# Fitting two helices to a Streptomyces TNF family domain

A surface made of β-strands poses an awkward chemical problem for a helical binder. Greasy side chains lie among charged ones, and any polar group that the binder covers needs a replacement for the water it loses. Here the surface, with its adjoining loops, belonged to a TNF family profile domain-containing protein from Streptomyces.

Target sequence: MLPPHWTWKSRDHITAVKLNSQVRDIHRWLENPPLFQCIRTKAVNVSGSTTLVPWNELSGNGFTPVTNSSGEITHVQPMHEGRYLVHVQMCGKQSGSPSHLYLTLHVNDEIAQVGVGTQESTGYMDSTRVTALLELRPTDRISTRVYISAGKTGYLTNTAEQQLASVFLGYWIGEI

Starting minibinder, 64 residues: YHELKRRLRRLGREFEDLFARSDRGEVSQDEFKRQADDLVRQMSETRAKMNAHTIRALLGLPPR

Predicted complex (target, then binder):
Amino acid sequence: MLPPHWTWKSRDHITAVKLNSQVRDIHRWLENPPLFQCIRTKAVNVSGSTTLVPWNELSGNGFTPVTNSSGEITHVQPMHEGRYLVHVQMCGKQSGSPSHLYLTLHVNDEIAQVGVGTQESTGYMDSTRVTALLELRPTDRISTRVYISAGKTGYLTNTAEQQLASVFLGYWIGEI
Amino acid sequence: YHELKRRLRRLGREFEDLFARSDRGEVSQDEFKRQADDLVRQMSETRAKMNAHTIRALLGLPPR
């Protein structure tokens, strides 16, 4: 939570406690607000209708990971209530063209935003992006899913061959 | 805003149902594309209205 900031009154006394809470702590928050970035370091095969995207590494502050039994990150949770800008970019390749890569951002496993990318030619990777302004609370968890066309197969990559092709990130932009 | 959030939840369930039906072969490719395009449009419009609420609140502006 952003440290409290008071309206000062005439003749208020200045103390170390007040200076720390009203100057230092607010500045520390603004210098390093809650933010996260997840990356994938392994390719993920996809088929059928939907895949909950696993992430391999989480960096930043103010977010905690939720992992599956394999230790992969499926969700992140904010430690602090607030308004957040959240962005996900996904790169993948599907069998055949034209094909569609639908990328969804979820809050508590419900779709919050959707994006779609189209593979027009075989041999090229699709790139799809989703961005949303979200009101999040510490009880919320956010995740990403990919949907591909029925009967298609493919994979999602965030390998060296696809520099920063897949990333899941977000940061605090204000109080609710 | 709460109404928009409920609408987005409903559209999201319809979107996931469409993919499930398509995976079971219950929807032609043409019908799938038509319905998917429409659902993506509606979800995007709903999110845009929710974003407008958020932006106005961040700027200290009254709700529209």
């Amino acid at each position: 939570m952003l440290p409290p900031h008071w309206t000062w009154k005439s003749r208020d006394h200045i103390t170390a406690v007040k200076l720390n809470s009203q100057v230092r702590d607010i500045h520390r928050w603004l210098e390093n607000p809650p933010l996260f970035q997840c990356i994938r370091t392994k390719a993920v095969n996809v088929s059928g209708s939907t895949t909950l995207v696993p992430w391999n590494e989480l960096s930043g502050n103010g977010f905690t990971p939720v992992t599956n039994s394999s230790g992969e990150i499926t969700h992140v949770q904010p430690m602090h209530e607030g308004r957040y800008l959240v962005h996900v970019q996904m790169c993948g390749k599907q069998s055949g063209s034209p094909s569609h890569l639908y990328l969804t951002l979820h809050v508590n496993d419900e779709i919050a935003q959707v994006g779609v990318g189209t593979q027009e030619s075989t041999g090229y990777m699709d790139s799809t992006r989703v961005t949303a302004l979200l009101e999040l609370r510490p009880t919320d968890r956010i995740s990403t899913r990919v949907y591909i066309s029925a009967g298609k197969t493919g994979y999602l990559t965030n390998t060296a061959e696809q520099q920063l092709a897949s990333v899941f990130l977000g940061y605090w932009i204000g109080e609710i | 805003y709460h109404e928009l959030k409920r609408r987005l939840r409903r559209l999201g369930r319809e979107f996931e149902d469409l993919f499930a039906r398509s995976d079971r072969g219950e929807v032609s490719q043409d019908e799938f594309k038509r319905q998917a395009d429409d659902l993506v449009r509606q979800m995007s419009e709903t999110r845009a209205k929710m974003n407008a609420h958020t932006i106005r609140a961040l700027l200290g502006l009254p709700p529209r």

All structures and binding effects were computed predictions, with no experimental measurements behind them.

The binder's first helix ran past target residues Glu110, Ile111 and Tyr147 toward the Ser49 loop. Its second came back across the target's Tyr102, Val114 and Leu133. A script chose the mutations and applied them to the best design so far, called the baseline. Mutation names always refer to the binder.

## The second helix and its surroundings

The first design carried p.Ser44Asn, at a second-helix serine that only grazed target Gln113 and Val114. The modelled interface was about as good as before. Asparagine merely brushed Gln113, suggesting that this exchange of polar groups was too peripheral to matter.

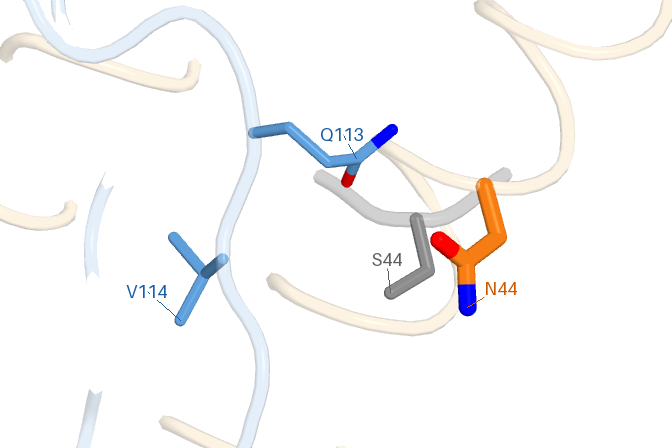
The p.Ser44Asn site beside target Gln113 and Val114, with the old side chain gray, the new one orange and target residues blue. Throughout, dashed lines are the polar contacts of just the one model drawn; only those that persist from model to model count as bonds in the text.

Farther along that helix, p.Asn51Gly removed a side chain that rested on target Leu133. The predicted effect was negative. No reliable bound arrangement emerged, so the reason is uncertain, but glycine offers nothing to pack with and tends to loosen helices.

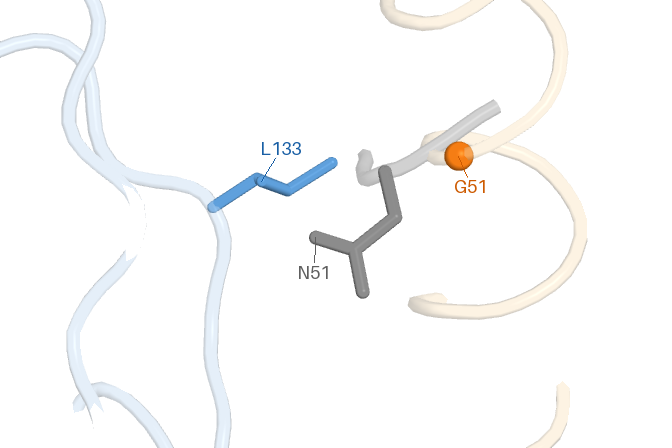
The p.Asn51Gly site with target Leu133.

In p.Phe19Ser + p.Asn51Tyr, the same asparagine changed along with a first-helix phenylalanine that touched target Ser49, Tyr102 and Tyr147. A large predicted loss followed, and the binder could not be placed with confidence. Losing a ring at position 19, crowding one into position 51, or both might have been responsible.

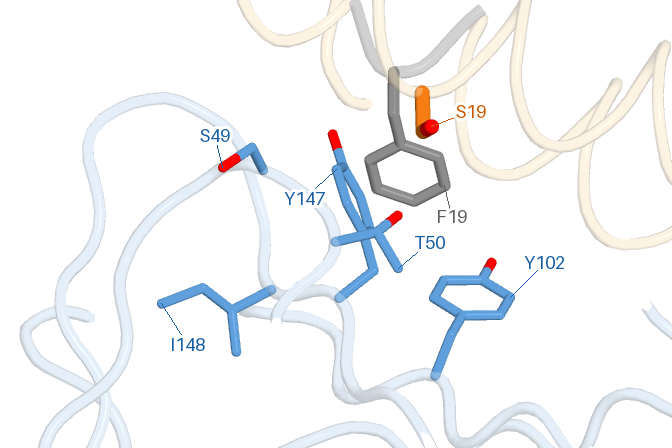
The p.Phe19Ser site near target Ser49, Tyr102 and Tyr147.

## The first helix and the target's tyrosines

Still on the starting sequence, p.Leu8Tyr + p.Glu16Asp altered a leucine lying against target Ala112 and a glutamate hydrogen-bonded to target Tyr147. The modelled interface deteriorated. The new tyrosine bonded to the backbone of target Ala112 and Gln113, but the shorter aspartate touched target Ile111 instead of Tyr147, and binder Arg47 lost its bond to the target's Leu133 backbone. The added bonds apparently did not repay those losses.

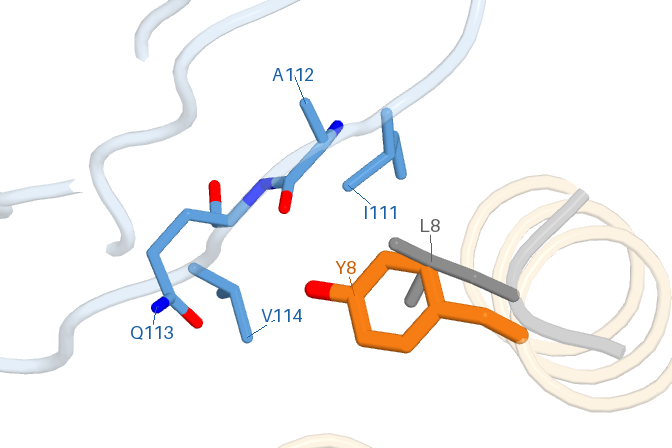
The p.Leu8Tyr site along target Ile111, Ala112 and Gln113.

Next, p.Phe19His + p.Met43Ile replaced the phenylalanine beside the target's tyrosines and a second-helix methionine on target Val114. This pair was expected to help and became the baseline. Histidine kept contact with Tyr102 and Tyr147, isoleucine stayed on Val114, and binder Phe32 now met target His100 and Tyr102, while binder Thr54 reached target Arg83. More compact side chains may have let the helices settle, though neither mutation was tested alone.

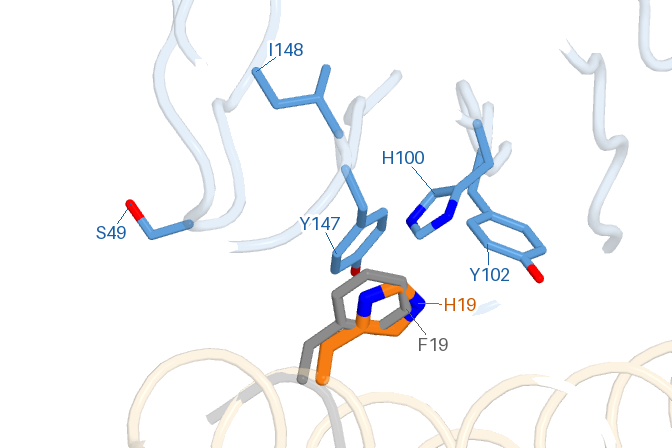
The p.Phe19His site near target His100, Tyr102 and Tyr147.

The mutation p.Phe15Ala cut back a first-helix ring nestled among target Tyr102, Ile111, Val114 and Tyr147. The modelled interface deteriorated sharply, leaving no dependable placement for the binder. A methyl group probably could not cover this hydrophobic patch.

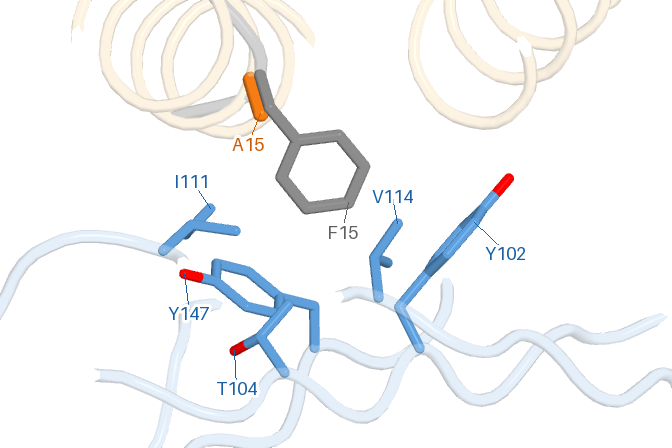
The p.Phe15Ala variant laid onto the earlier design's pose, with target Tyr102, Ile111, Val114 and Tyr147.

With p.Phe15Val, a branched aliphatic group faced that same patch in place of the ring. The predicted loss was again large and the binding arrangement uncertain. Hydrophobicity alone seemed insufficient without phenylalanine's reach or flat aromatic face.

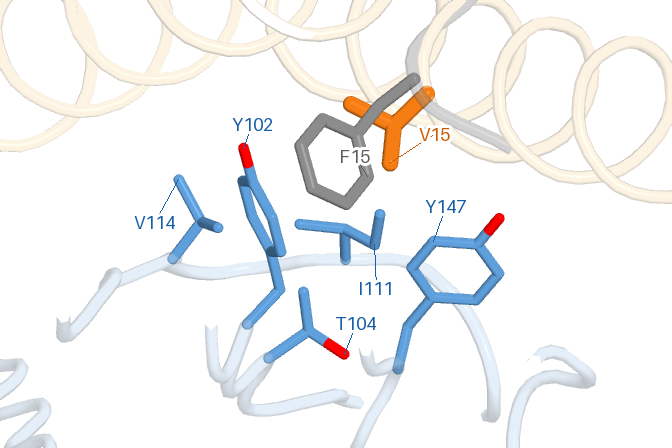
The p.Phe15Val site among target Tyr102, Ile111, Val114 and Tyr147.

## Along the Ala112 and Leu133 strands

The design p.Tyr1Ala + p.Leu8Phe + p.Arg47Lys + p.Leu58Met spanned much of the binder. Its terminal Tyr1 had skimmed target Glu135, and Leu8 had touched target Ala112. On the second helix, Arg47 had bonded to the Ala112 backbone, and Leu58 had leaned on target Arg83. The predicted effect was strongly negative. Alanine made no lasting contact, yet the other replacements kept their main partners. Some packing against target Glu110, Tyr147 and His100 was lost, but the contacts did not clearly explain so large a drop.

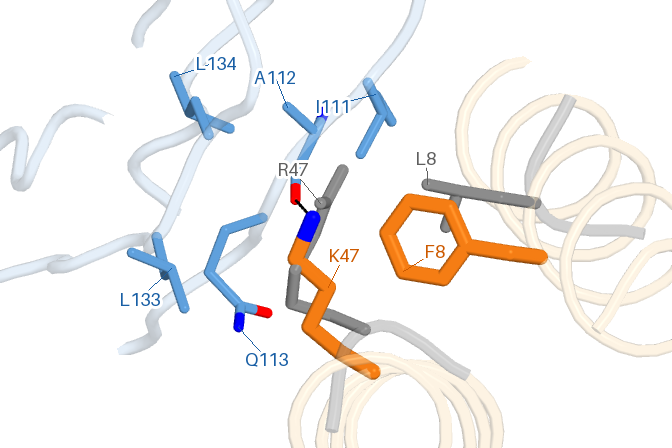
The p.Arg47Lys + p.Leu8Phe sites near target Ala112, Gln113 and Leu133.

In the baseline, binder Ser44 now formed a hydrogen bond with target Gln113, and p.Ser44Lys put a long, charged side chain there. The prediction hardly moved. Lysine lay against target Val114, perhaps trading one modest interaction for another.

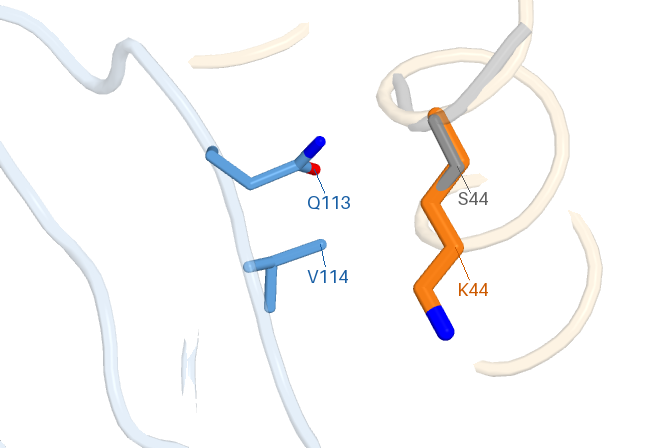
The p.Ser44Lys site with target Gln113 and Val114.

The pair p.His19Leu + p.Ser44Thr changed that serine and the histidine touching target Tyr102 and Tyr147. There was no clear predicted gain or loss. Leucine retained Tyr147, and threonine only skirted the target. Binder Ser22 gained a hydrogen bond to Tyr147 as binder Glu16 lost one, a possible compensation. Position 19 did not appear to require a ring.

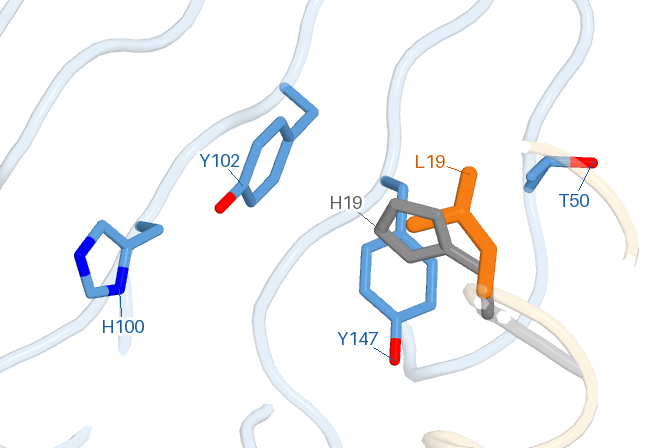
The p.His19Leu site near target Tyr102 and Tyr147.

With p.Asn51Asp, the amide resting on target Leu133 became a carboxylate of similar size. The modelled interface improved, and the mutation joined the baseline. Aspartate kept the packing and added a hydrogen bond to the Leu133 backbone, plausibly because a charged oxygen is a strong acceptor for a backbone NH. Elsewhere, binder Arg13 formed a salt bridge with target Glu110, and binder Arg47 and Leu58 reached target Ala132 and Ile173, respectively.

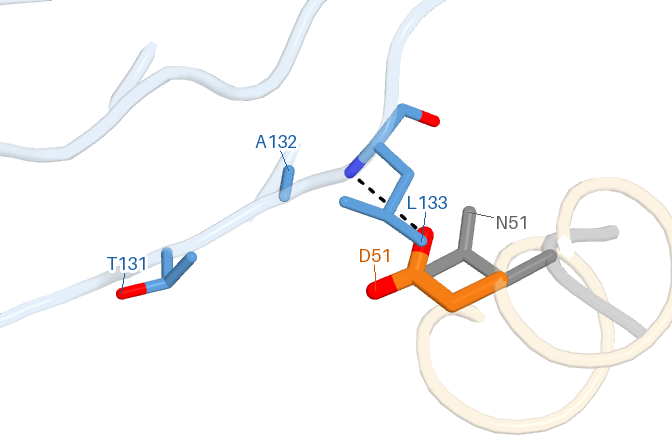
The p.Asn51Asp site beside target Thr131, Ala132 and Leu133.

## The edges of the interface

Near the turn between the helices, p.Asp23Glu + p.Lys33Gln changed an aspartate hydrogen-bonded to target Ser49 and a lysine just within reach of target His100. The predicted effect was neutral. Glutamate kept a bond to the Ser49 backbone and touched target Gly48, and glutamine settled against His100. Binder His19 left target Tyr102 for other partners, so the shifts may have cancelled out.

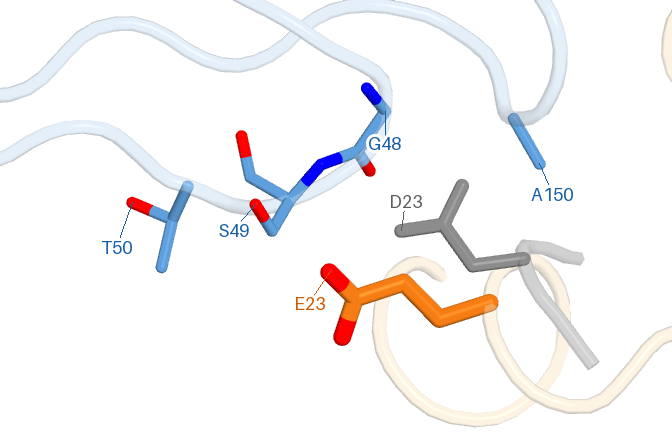
The p.Asp23Glu site with target Gly48, Ser49 and Ala150.

At the opposite end, p.Leu58Lys replaced the leucine lying against target Arg83 and Ile173. This was expected to hurt. Lysine stayed by Arg83 but lost Ile173, and binder Asp51 lost its backbone hydrogen bond. Placing a positive charge beside arginine, while giving up hydrophobic packing, was a likely cause.

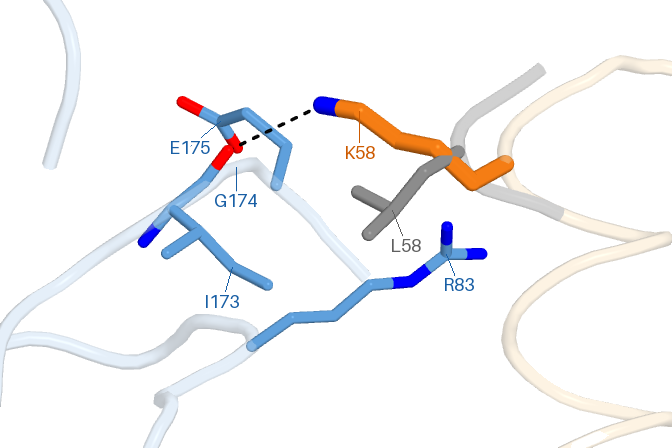
The p.Leu58Lys site near target Arg83 and Ile173.

Tested alone, p.Asp23Glu lengthened the acid bonded to target Ser49. The modelled interface held roughly level. The bond to the serine's backbone survived while that to its side chain disappeared, suggesting that this loop could accommodate either acid.

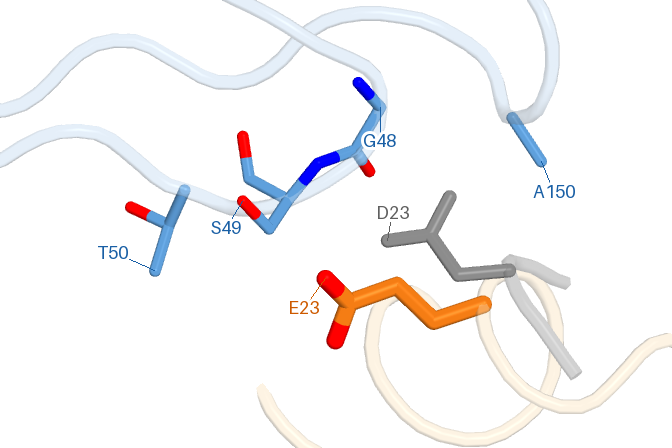
The p.Asp23Glu site beside target Gly48, Ser49 and Thr50.

The mutation p.Ser44Asn then recurred on the Asp51 baseline, where the serine lightly touched target Gln113 and Val114. Once more the predicted effect was negligible. Asparagine made the same glancing contacts, as would suit a tolerant rim position.

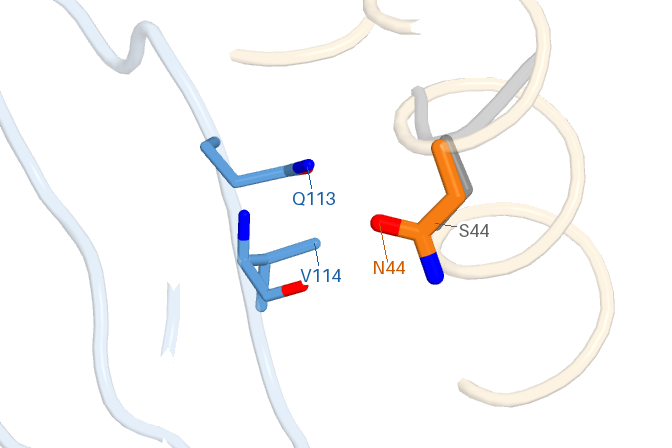
The p.Ser44Asn site next to target Gln113 and Val114.

## Across the sheet and its loops

The design p.His19Phe + p.Ile43Met + p.Ser44Ala + p.Asp51Asn altered the histidine at the target's tyrosines, the isoleucine on target Val114, the rim serine and the aspartate bonded to target Leu133. It brought a large predicted loss. Phenylalanine and methionine still packed, but asparagine scarcely reached Leu133, and binder Arg13 lost its salt bridge. Apart from Ala44 this was the starting binder, so undoing the earlier gains was the simplest explanation.

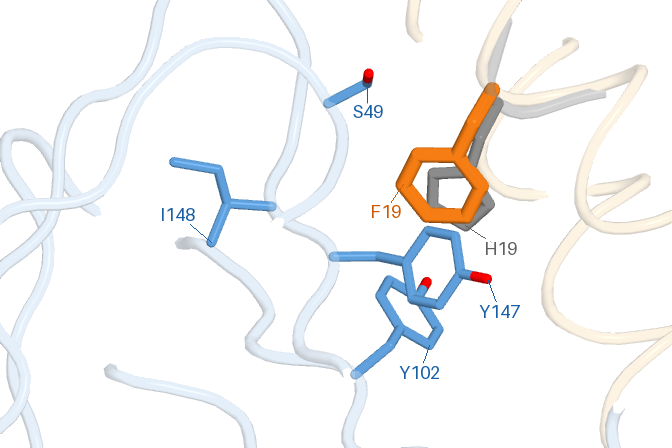
The p.His19Phe site near target Ser49, Tyr102 and Tyr147.

In p.Asp23Glu + p.Gln29Asn + p.Lys33Gln + p.Val40Ala, the residues facing target Ser49 and His100 changed with two others on the second helix. Binder Gln29 had lacked a steady partner, whereas Val40 had touched target Tyr102, Val114 and Val116. The predicted effect was positive, and all four mutations entered the baseline.

The new glutamate touched target Gly48 and Ala150, and asparagine met target Ser149 and bonded to the Ala150 backbone. Glutamine bonded to the target's His100 backbone and, through its own backbone, to Tyr102. Alanine kept only Val114, and its small size may have let the helix approach the loops. Since the mutations at 23 and 33 had been neutral together, the gain probably needed Asn29, Ala40 or both, perhaps in concert with them.

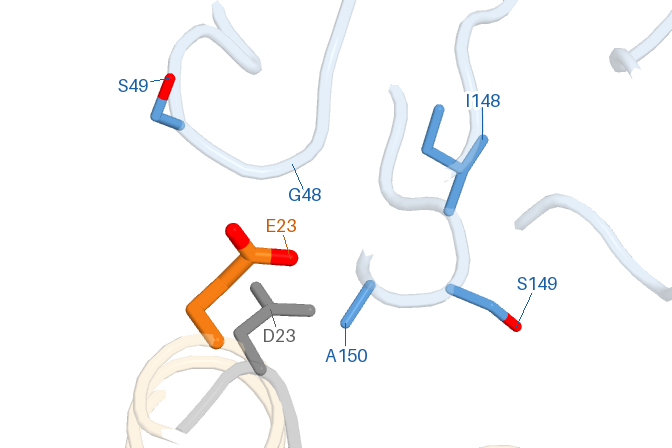
The p.Asp23Glu site among target Gly48, Ser49, Ser149 and Ala150.

The pair p.Arg9Met + p.Asp51Glu replaced a first-helix arginine salt-bridged to target Glu110 and lengthened the acid at target Ala132 and Leu133. The modelled interface deteriorated. Glutamate preserved the packing and backbone bond, whereas methionine hardly met Glu110. The missing charge pair was a plausible cause, although a cost from the longer acid could not be excluded.

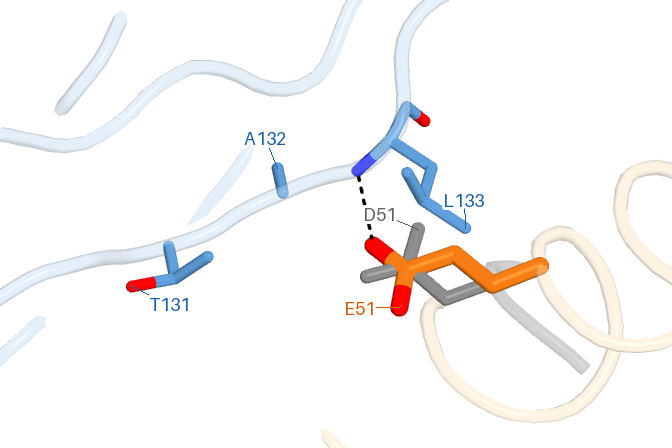
The p.Asp51Glu site beside target Thr131, Ala132 and Leu133.

## The whole interface

The best design carried p.Phe19His + p.Asp23Glu + p.Gln29Asn + p.Lys33Gln + p.Val40Ala + p.Met43Ile + p.Asn51Asp, a large predicted gain over the start with a confidently modelled interface.

Final sequence: YHELKRRLRRLGREFEDLHARSERGEVSNDEFQRQADDLARQISETRAKMDAHTIRALLGLPPR

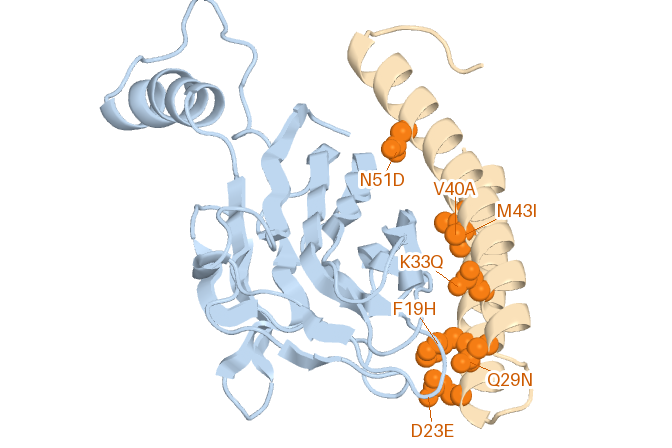
The final complex, with the target pale blue, the binder pale orange and side chains that differ from the start as orange spheres.

The predictions favored a hydrophobic center with polar groups reaching the target's backbone around it. Binder position 15 called for phenylalanine over smaller side chains, against target Tyr102, Ile111 and Tyr147. At binder position 51, aspartate bonded to the target's Leu133 backbone gave the only predicted gain traceable to one mutation. At position 58, leucine suited target Arg83 and Ile173 better than lysine did.

Evidence from combined mutations was less direct. It favored keeping binder Arg9 opposite target Glu110, binder Glu16 at target Tyr147, and binder Arg47 along the strand backbones. It also supported the binder's His19 with Ile43, and a small Ala40 together with Glu23 and the loop-facing amides Asn29 and Gln33. Position 44 accepted several polar side chains, and position 23 took either acid.

The predictions argued against shrinking the binder's Phe15, putting glycine at position 51, combining serine at 19 with tyrosine at 51, or pointing a positive charge at target Arg83.